Minibinder design against a leucine-binding protein domain-containing protein from Pseudomonadota

Target sequence: MKKKFPYFNCFTYIIFMGFLEVMAAKGIYVPLFTYRTGPFAGSGIPNANGMSDYLNMLNERDGGIGGVPLIVEECETGYNTKKGVECYEKVKPKNPVVINPYSTGITLQLIPKAPVDKIPVHSMGYGLSAAADGSVFPWVFNYPSTYWNQASAIIKYIGHQEGGMSNLKGKKIGFIFLESGYGREPIPLFEELAGELGYELFTIPVAFKESQNQSSHWLKVRKEKPDWMIMWGWGVMNPTAIKEATRIRFNMEKFVGVWWSGGEDDARPAGKAAKGYKSQISTE

Starting binder sequence: SLSLDGLPPEEQKEVAQRLYDGGLDVDEEVFELWEDGELSEEESQFLKMIAIAVINFAKSVLEQ

In silico complex, binder last:
Amino acid sequence: MKKKFPYFNCFTYIIFMGFLEVMAAKGIYVPLFTYRTGPFAGSGIPNANGMSDYLNMLNERDGGIGGVPLIVEECETGYNTKKGVECYEKVKPKNPVVINPYSTGITLQLIPKAPVDKIPVHSMGYGLSAAADGSVFPWVFNYPSTYWNQASAIIKYIGHQEGGMSNLKGKKIGFIFLESGYGREPIPLFEELAGELGYELFTIPVAFKESQNQSSHWLKVRKEKPDWMIMWGWGVMNPTAIKEATRIRFNMEKFVGVWWSGGEDDARPAGKAAKGYKSQISTE
Amino acid sequence: SLSLDGLPPEEQKEVAQRLYDGGLDVDEEVFELWEDGELSEEESQFLKMIAIAVINFAKSVLEQ
């Protein structure tokens, strides 16, 4: 039995669908700064391959992020400052979502440019290792970059800030962490040092799903009134924690993050709330 | 930078919601791959930064 109903204009539907597909197919432009050549190529080649493979997999499996394609373009820097600035200038007109220069030398050259160009430039975390030159964190050691070494270095930093390790006796230290093997790894060390040095420790797990909803966690911090807070965070957990710490009026000079909690991308989304926040950086 | 300006405001929020959810999924997946030893620290840092940038863009659209 043939149905009698109005026919839709198929040409109109095709044009409308094509227009929406074009709007949705505007991609996330991701310049990948690589150092497949130059003095660090041994690490640069596998590193670039790993990042490219994952980004390509996201496009193939998911159609990008949230169905929005990733447009990946490599720019080879050779770990060279001049070439890195050349890469920056080359990719700038394409409105990159983020740039990671992978080099302190390149990053330093981009610091005055990025605010003027309004392009997010993210670097490796910076914190306790900034004092490796002895000016800010004179007790930070160039150990192999294990999380136990980082946990020990943070406690030594806190002790130095309190005027000596013996002055940690009676202090209260809170540890907020991503509920994971990563986040729990330093706890036995913090507990051992609490027994040796006489500080009190309390812990606050944050599940991945709680990463952006930390109000109850920080209400507990406010009730505990710790002298110091330490964070083993990841991704969006970090800026949320920094904002919550500021909202409860915690002294941000007494808030210290691990290497994964110390990048500009971890602090910058918190804006002015990040003032005074410290972190460990990797020396690897 | 990512832009949705070519879409009507209601559609912008729908796409932004998908970007937000997808960015959170990537952030968690990168963590799991790194913790399992499948990604290096350097690879994980870059991929994490992409996820965070997408999430922050999406939040800015959703808050309008």

All structures described here, and every rise, fall or lack of change in affinity, are computed estimates rather than measurements.

Trial 1. Binder Gly23 grazes target Ile65, and binder Glu35 hydrogen-bonds to the target backbone at Gly181 and Tyr182. What does Gly23→Met + Glu35→Leu do? Result: Predicted affinity holds steady, and the starting design stays. Met23 rests against Ile65, while Leu35 only brushes Tyr182. Added nonpolar contact may offset the lost hydrogen bonding.

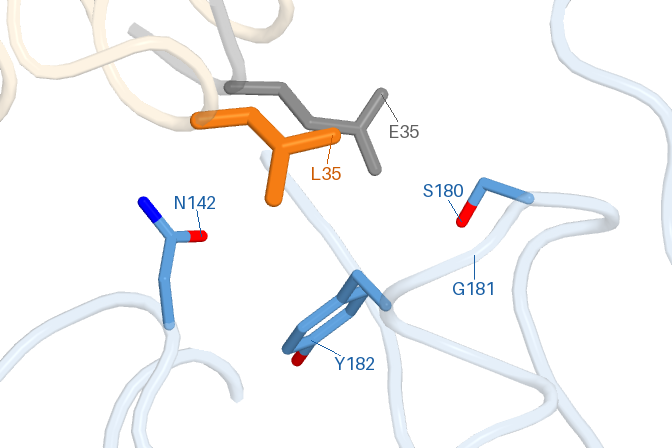
Glu35→Leu near target Gly181 and Tyr182, with the old side chain gray, the new one orange and target residues blue. Dashes in these pictures mark polar contacts in a single prediction; the description keeps to bonds found in a majority of the models.

Trial 2. Binder Leu24 touches target Val236, and binder Glu42 hydrogen-bonds to target Tyr35 and Asn47 while lying against Tyr102. How does Leu24→Phe + Glu42→Lys compare? Result: It ties in silico and is not kept. Phe24 adds contact with Gln212. Lys42 gives up Asn47 but keeps Tyr35 and Tyr102 and forms a salt bridge with target Glu284, suggesting that this site accepts either charge.

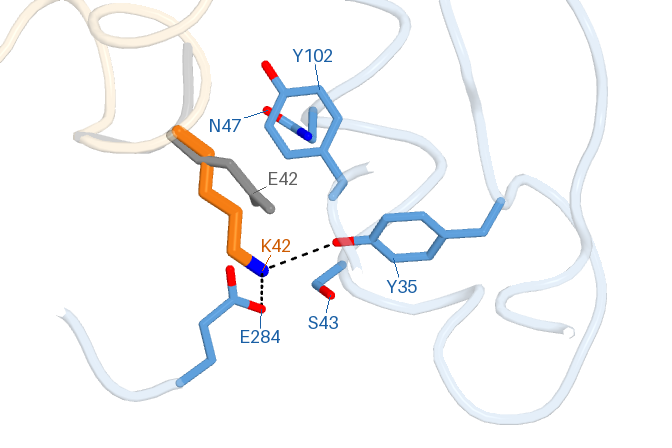
Glu42→Lys with target Tyr35, Asn47, Tyr102 and Glu284.

Trial 3. Binder Leu33 leans on target Tyr54, and binder Glu41 on target Trp259 and Trp260. What follows from Leu33→Val + Glu41→Asn? Result: Predicted affinity is essentially unchanged, so neither mutation is adopted. The shorter side chains lose Tyr54 and Trp259, with Asn41 still touching Trp260. The lost contacts appear dispensable.

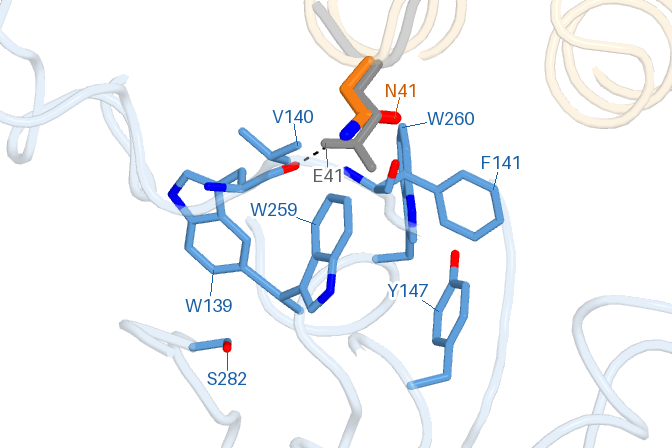
Glu41→Asn beside target Trp259 and Trp260.

Trial 4. In the binder's second helix, Ser44 contacts target Trp260 and Asn56 contacts target Pro269. What is the effect of Ser44→Val + Asn56→Ser? Result: The variant performs about equally in silico and is set aside. Val44 reaches both Trp234 and Trp260, but Ser56 scarcely meets Pro269, so small gains and losses may cancel.

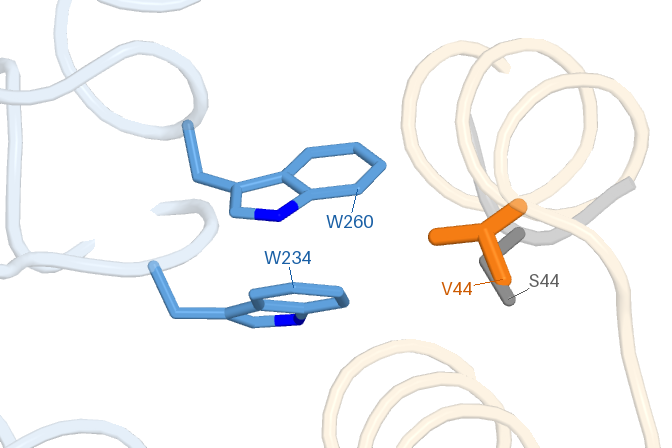
Ser44→Val with target Trp234 and Trp260.

Trial 5. Binder Gly22 skims target Ile65 and Gly66. Binder Lys48 touches target Trp234 and Gly235, hydrogen-bonds to the Trp260 backbone and forms a salt bridge with Asp266. How does Gly22→Leu + Lys48→Asn fare? Result: Predicted affinity falls sharply, and the pair is rejected. No reliable binding arrangement emerges. Leucine may crowd a spot that suits glycine, or asparagine may lack the reach and charge that lysine supplies.

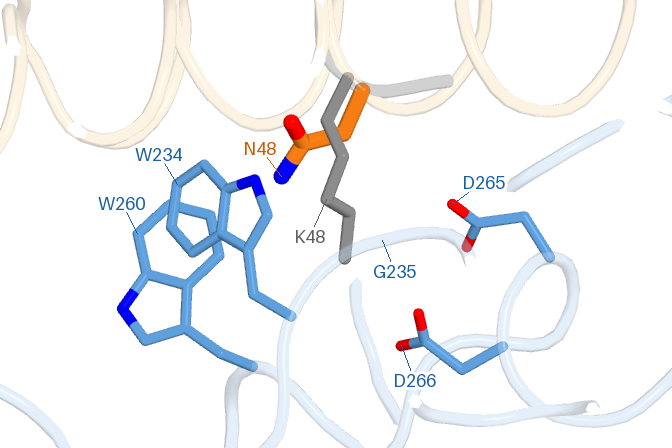
Lys48→Asn overlaid on the earlier pose, near target Trp234, Trp260 and Asp266.

Trial 6. Binder Leu19 touches target Val68, while binder Phe46 nestles among target Val30, Leu32, Met51, Asn100 and Tyr102. What happens with Leu19→Tyr + Phe46→Tyr? Result: The variant underperforms by a wide margin in silico and is dropped. Both tyrosines keep the old neighbors, and Tyr46 adds a hydrogen bond to the target's Pro31 backbone. Burying a hydroxyl or enlarging position 19 could be costly, and a few contacts elsewhere disappear.

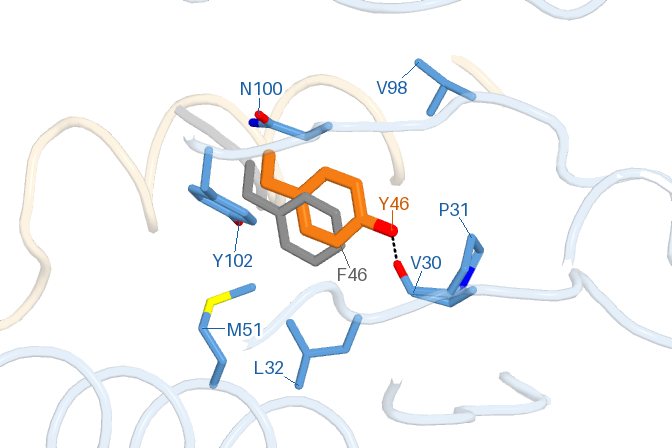
Phe46→Tyr among target Val30, Pro31, Leu32, Met51 and Tyr102.

Trial 7. Binder Ile52 lies against target Gly235, and binder Val54 against target Ile28 and Ile65. What does Ile52→Lys + Val54→His do? Result: Predicted affinity falls steeply, and the starting design remains. The complex cannot be modelled with confidence. Both mutations put polar groups in place of hydrocarbon, and histidine seems poorly suited to the target's isoleucines, though either could be responsible.

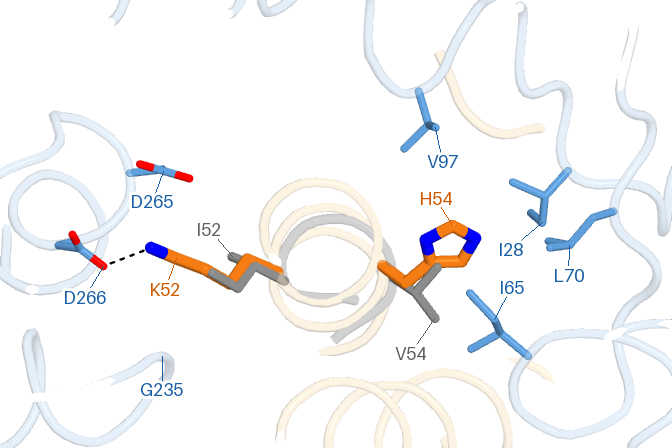
Ile52→Lys + Val54→His near target Ile28, Ile65 and Gly235.

Trial 8. Binder Gly6 grazes target Met23. Binder Glu29 lies against and hydrogen-bonds to target Tyr54, and forms a salt bridge with Arg61. How does Gly6→Ser + Glu29→Ser compare? Result: It underperforms in silico and is discarded. Ser6 has no stable partner, and Ser29 retains only the Tyr54 hydrogen bond. Losing the charge pair is a plausible cause, although the loop mutation may contribute.

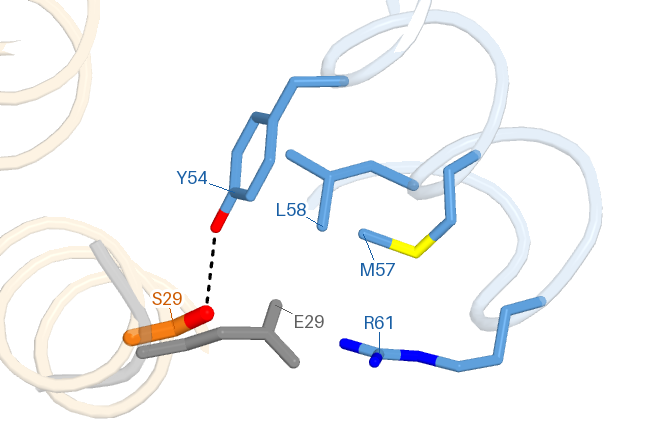
Glu29→Ser with target Tyr54 and Arg61.

Trial 9. In the binder's first helix, Glu28 touches target Phe208, and Trp34 sits among target Tyr147, Tyr182, Trp234 and Trp260. What follows from Glu28→Met + Trp34→Phe? Result: Predicted affinity stays level, and the pair is not retained. Met28 still meets Phe208, while the smaller Phe34 keeps only Trp234. This aromatic cluster may matter less than its size suggests.

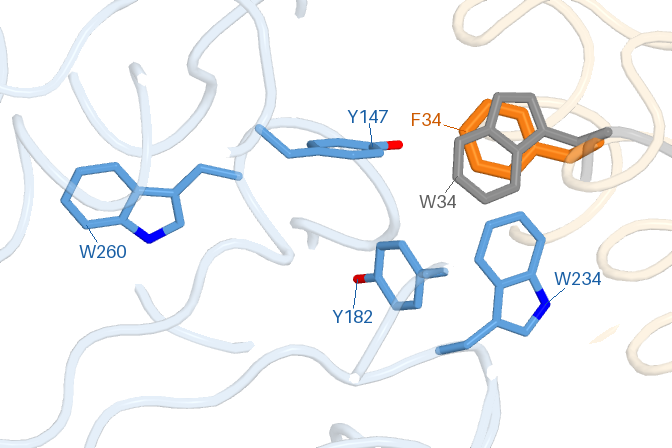
Trp34→Phe with target Tyr147, Tyr182, Trp234 and Trp260.

Trial 10. Binder Leu19 rests on target Val68, and binder Tyr20 hydrogen-bonds to target Gln212. What is the effect of Leu19→Ile + Tyr20→Lys? Result: A large fall in predicted affinity rules out the pair, and its placement on the target is uncertain. Isoleucine branches close to the backbone and may fit this helical site poorly, but removing the tyrosine ring could also matter.

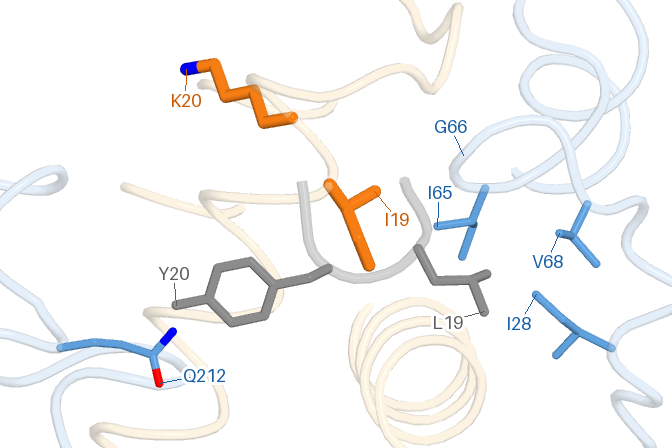
Leu19→Ile + Tyr20→Lys overlaid on the earlier pose, near target Val68 and Gln212.

Trial 11. Binder Ser40, in the loop between the helices, brushes target Asn47. Binder Glu42 hydrogen-bonds to target Tyr35 and Asn47 and touches Tyr102. How does Ser40→Asn + Glu42→Met fare? Result: Predicted affinity rises, making this the best design so far. Asn40 hydrogen-bonds to Asn47, while Met42 settles against Tyr35, Tyr102 and Met124, its backbone bonding to Tyr102. The pair seems to divide the work, with the amide serving the polar partner and methionine covering nonpolar surface.

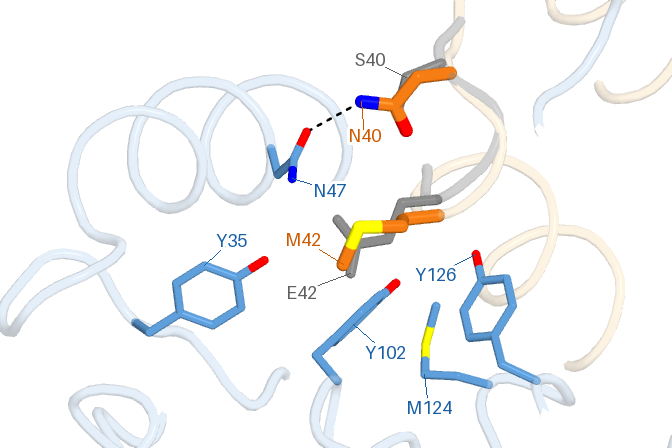
Ser40→Asn + Glu42→Met with target Tyr35, Asn47, Tyr102 and Met124.

Trial 12. Binder Leu33 contacts target Tyr54, and binder Val54 contacts target Ile65. What happens with Leu33→Gly + Val54→Ala? Result: Predicted affinity falls, so the trial 11 design stays. Gly33 loses the tyrosine, while Ala54 still reaches Ile65. Because Val33 lost the same contact without apparent cost in trial 3, likelier causes are glycine loosening the helix or alanine filling less space.

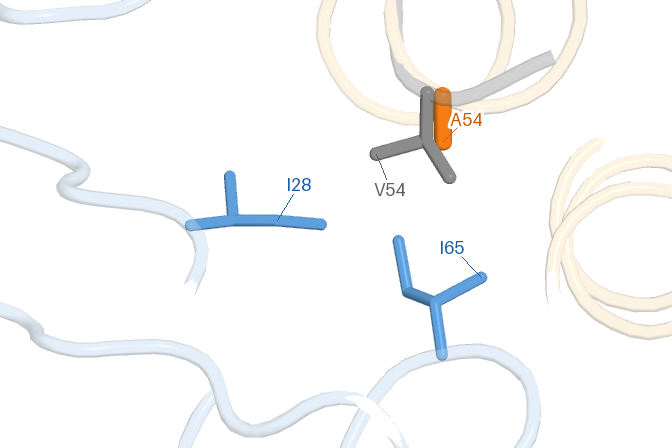
Val54→Ala beside target Ile28 and Ile65.

Trial 13. Binder Val26 touches target Leu58 and Ile65, while binder Ala53 hardly reaches target Val97. What does Val26→Thr + Ala53→Ile do? Result: The variant outperforms in silico and becomes the best design so far. Thr26 now lies against target Tyr54, Ile53 covers Val97 and Val98, and binder Phe46 also gains Val98. Fuller packing on these valines may explain the gain, though the two mutations are not tested separately.

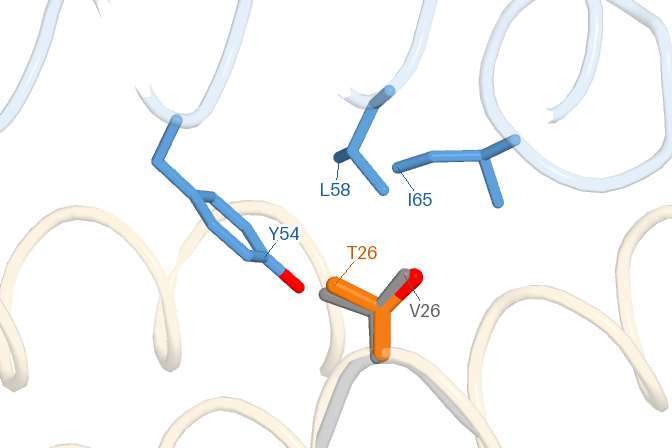
Val26→Thr, with the old binder overlaid on the new pose, near target Tyr54, Leu58 and Ile65.

Trial 14. Binder Gly22 skims target Ile65 and Gly66, and binder Met49 fits against target Val98, His122 and Phe141. How does Gly22→Leu + Met49→Tyr compare? Result: It underperforms severely in silico, with no dependable model of the complex, and is rejected. This repeats trial 5 and casts suspicion on Leu22, although a rigid tyrosine may also fit badly where flexible methionine sits.

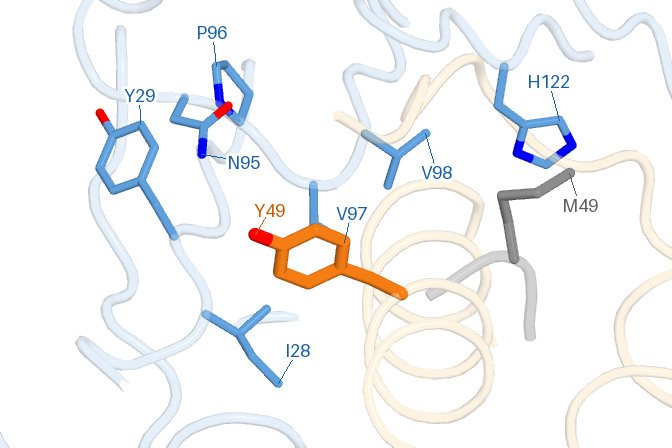
Met49→Tyr overlaid on the earlier pose, near target Val97, Val98 and His122.

Trial 15. Binder Leu19 meets target Val68, and binder Leu47 meets target Tyr54 and Leu55. What follows from Leu19→Phe + Leu47→Met? Result: Predicted affinity falls a long way, leaving the trial 13 design in place. Both new residues keep the old partners, so their contacts do not explain the drop. Tyrosine, isoleucine and phenylalanine at position 19 all accompany large losses, hinting that leucine's shape matters, but none is tested alone.

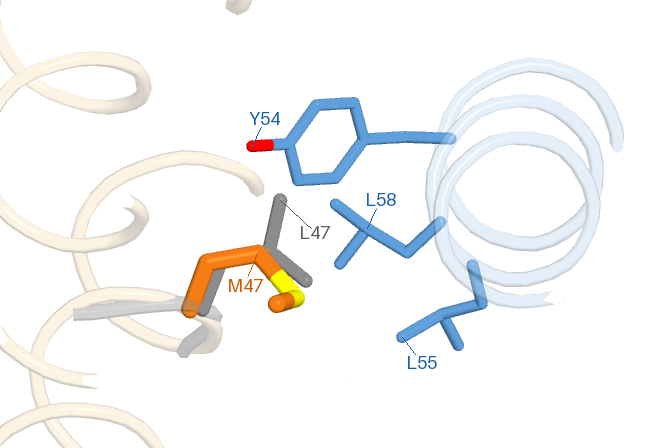
Leu47→Met, with the old binder overlaid on the new pose, near target Tyr54 and Leu55.

Trial 16. Binder Glu43 lies against target Asn47 and Met51, while binder Gln45 grazes target His122 and Tyr143. How does Glu43→Asn + Gln45→Ser fare? Result: Predicted affinity rises, and both mutations are kept. Asn43 still touches Met51 and hydrogen-bonds to Tyr102 and the Asn47 backbone. Ser45 hydrogen-bonds to His122 and touches Met124. Shorter polar side chains may let the helix seat more closely, consistent with binder Phe46 gaining His122 and binder Leu47 gaining Met51.

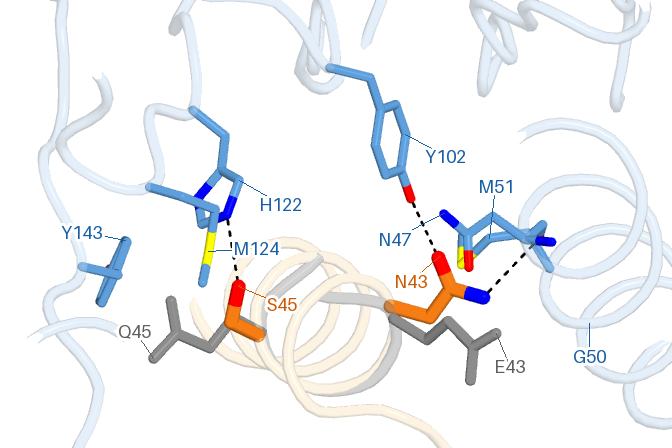
Glu43→Asn + Gln45→Ser with target Asn47, Met51, Tyr102, His122 and Met124.

The best design overall comes from trial 16 and carries Val26→Thr + Ser40→Asn + Glu42→Met + Glu43→Asn + Gln45→Ser + Ala53→Ile. It far outperforms the starting design in silico, with a confidently modelled interface.

Final binder sequence: SLSLDGLPPEEQKEVAQRLYDGGLDTDEEVFELWEDGELNEMNSSFLKMIAIIVINFAKSVLEQ

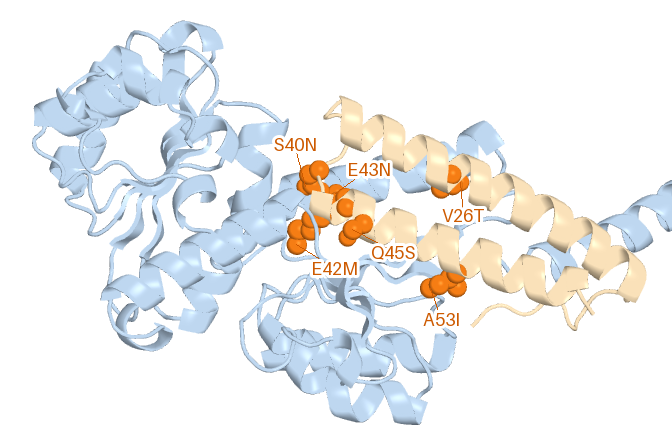
The final complex, with the target pale blue, the binder pale orange and side chains that differ from the start as orange spheres.

The predictions favor a binder whose second helix presents a hydrophobic face. Binder Phe46 sits among target Met51, Val98, Asn100, Tyr102 and His122, with Met42 on Tyr102, Leu47 on Met51, Tyr54 and Leu55, and Met49 on Val98, His122 and Phe141. Binder Ile50, Ile53 and Val54 extend that face over target Val30, Val97 and Ile65. Beside it, short, neutral polar residues are favored at binder positions 40, 43 and 45, hydrogen-bonding to target Asn47, Tyr102 and His122.

In the first helix, the predictions favor keeping an acid at 29 for target Arg61, leucine at 19 for target Val68 and glycine at 22. Contacts with target Trp234 and Trp260 seem less important, as the final interface lacks them. Because all mutations come in pairs, the cautions are inferences: avoid bulk at binder position 22, replacements for Leu19, tyrosine at 46 or 49, polar residues at 52 and 54, and trimming 33 and 54 together to glycine and alanine.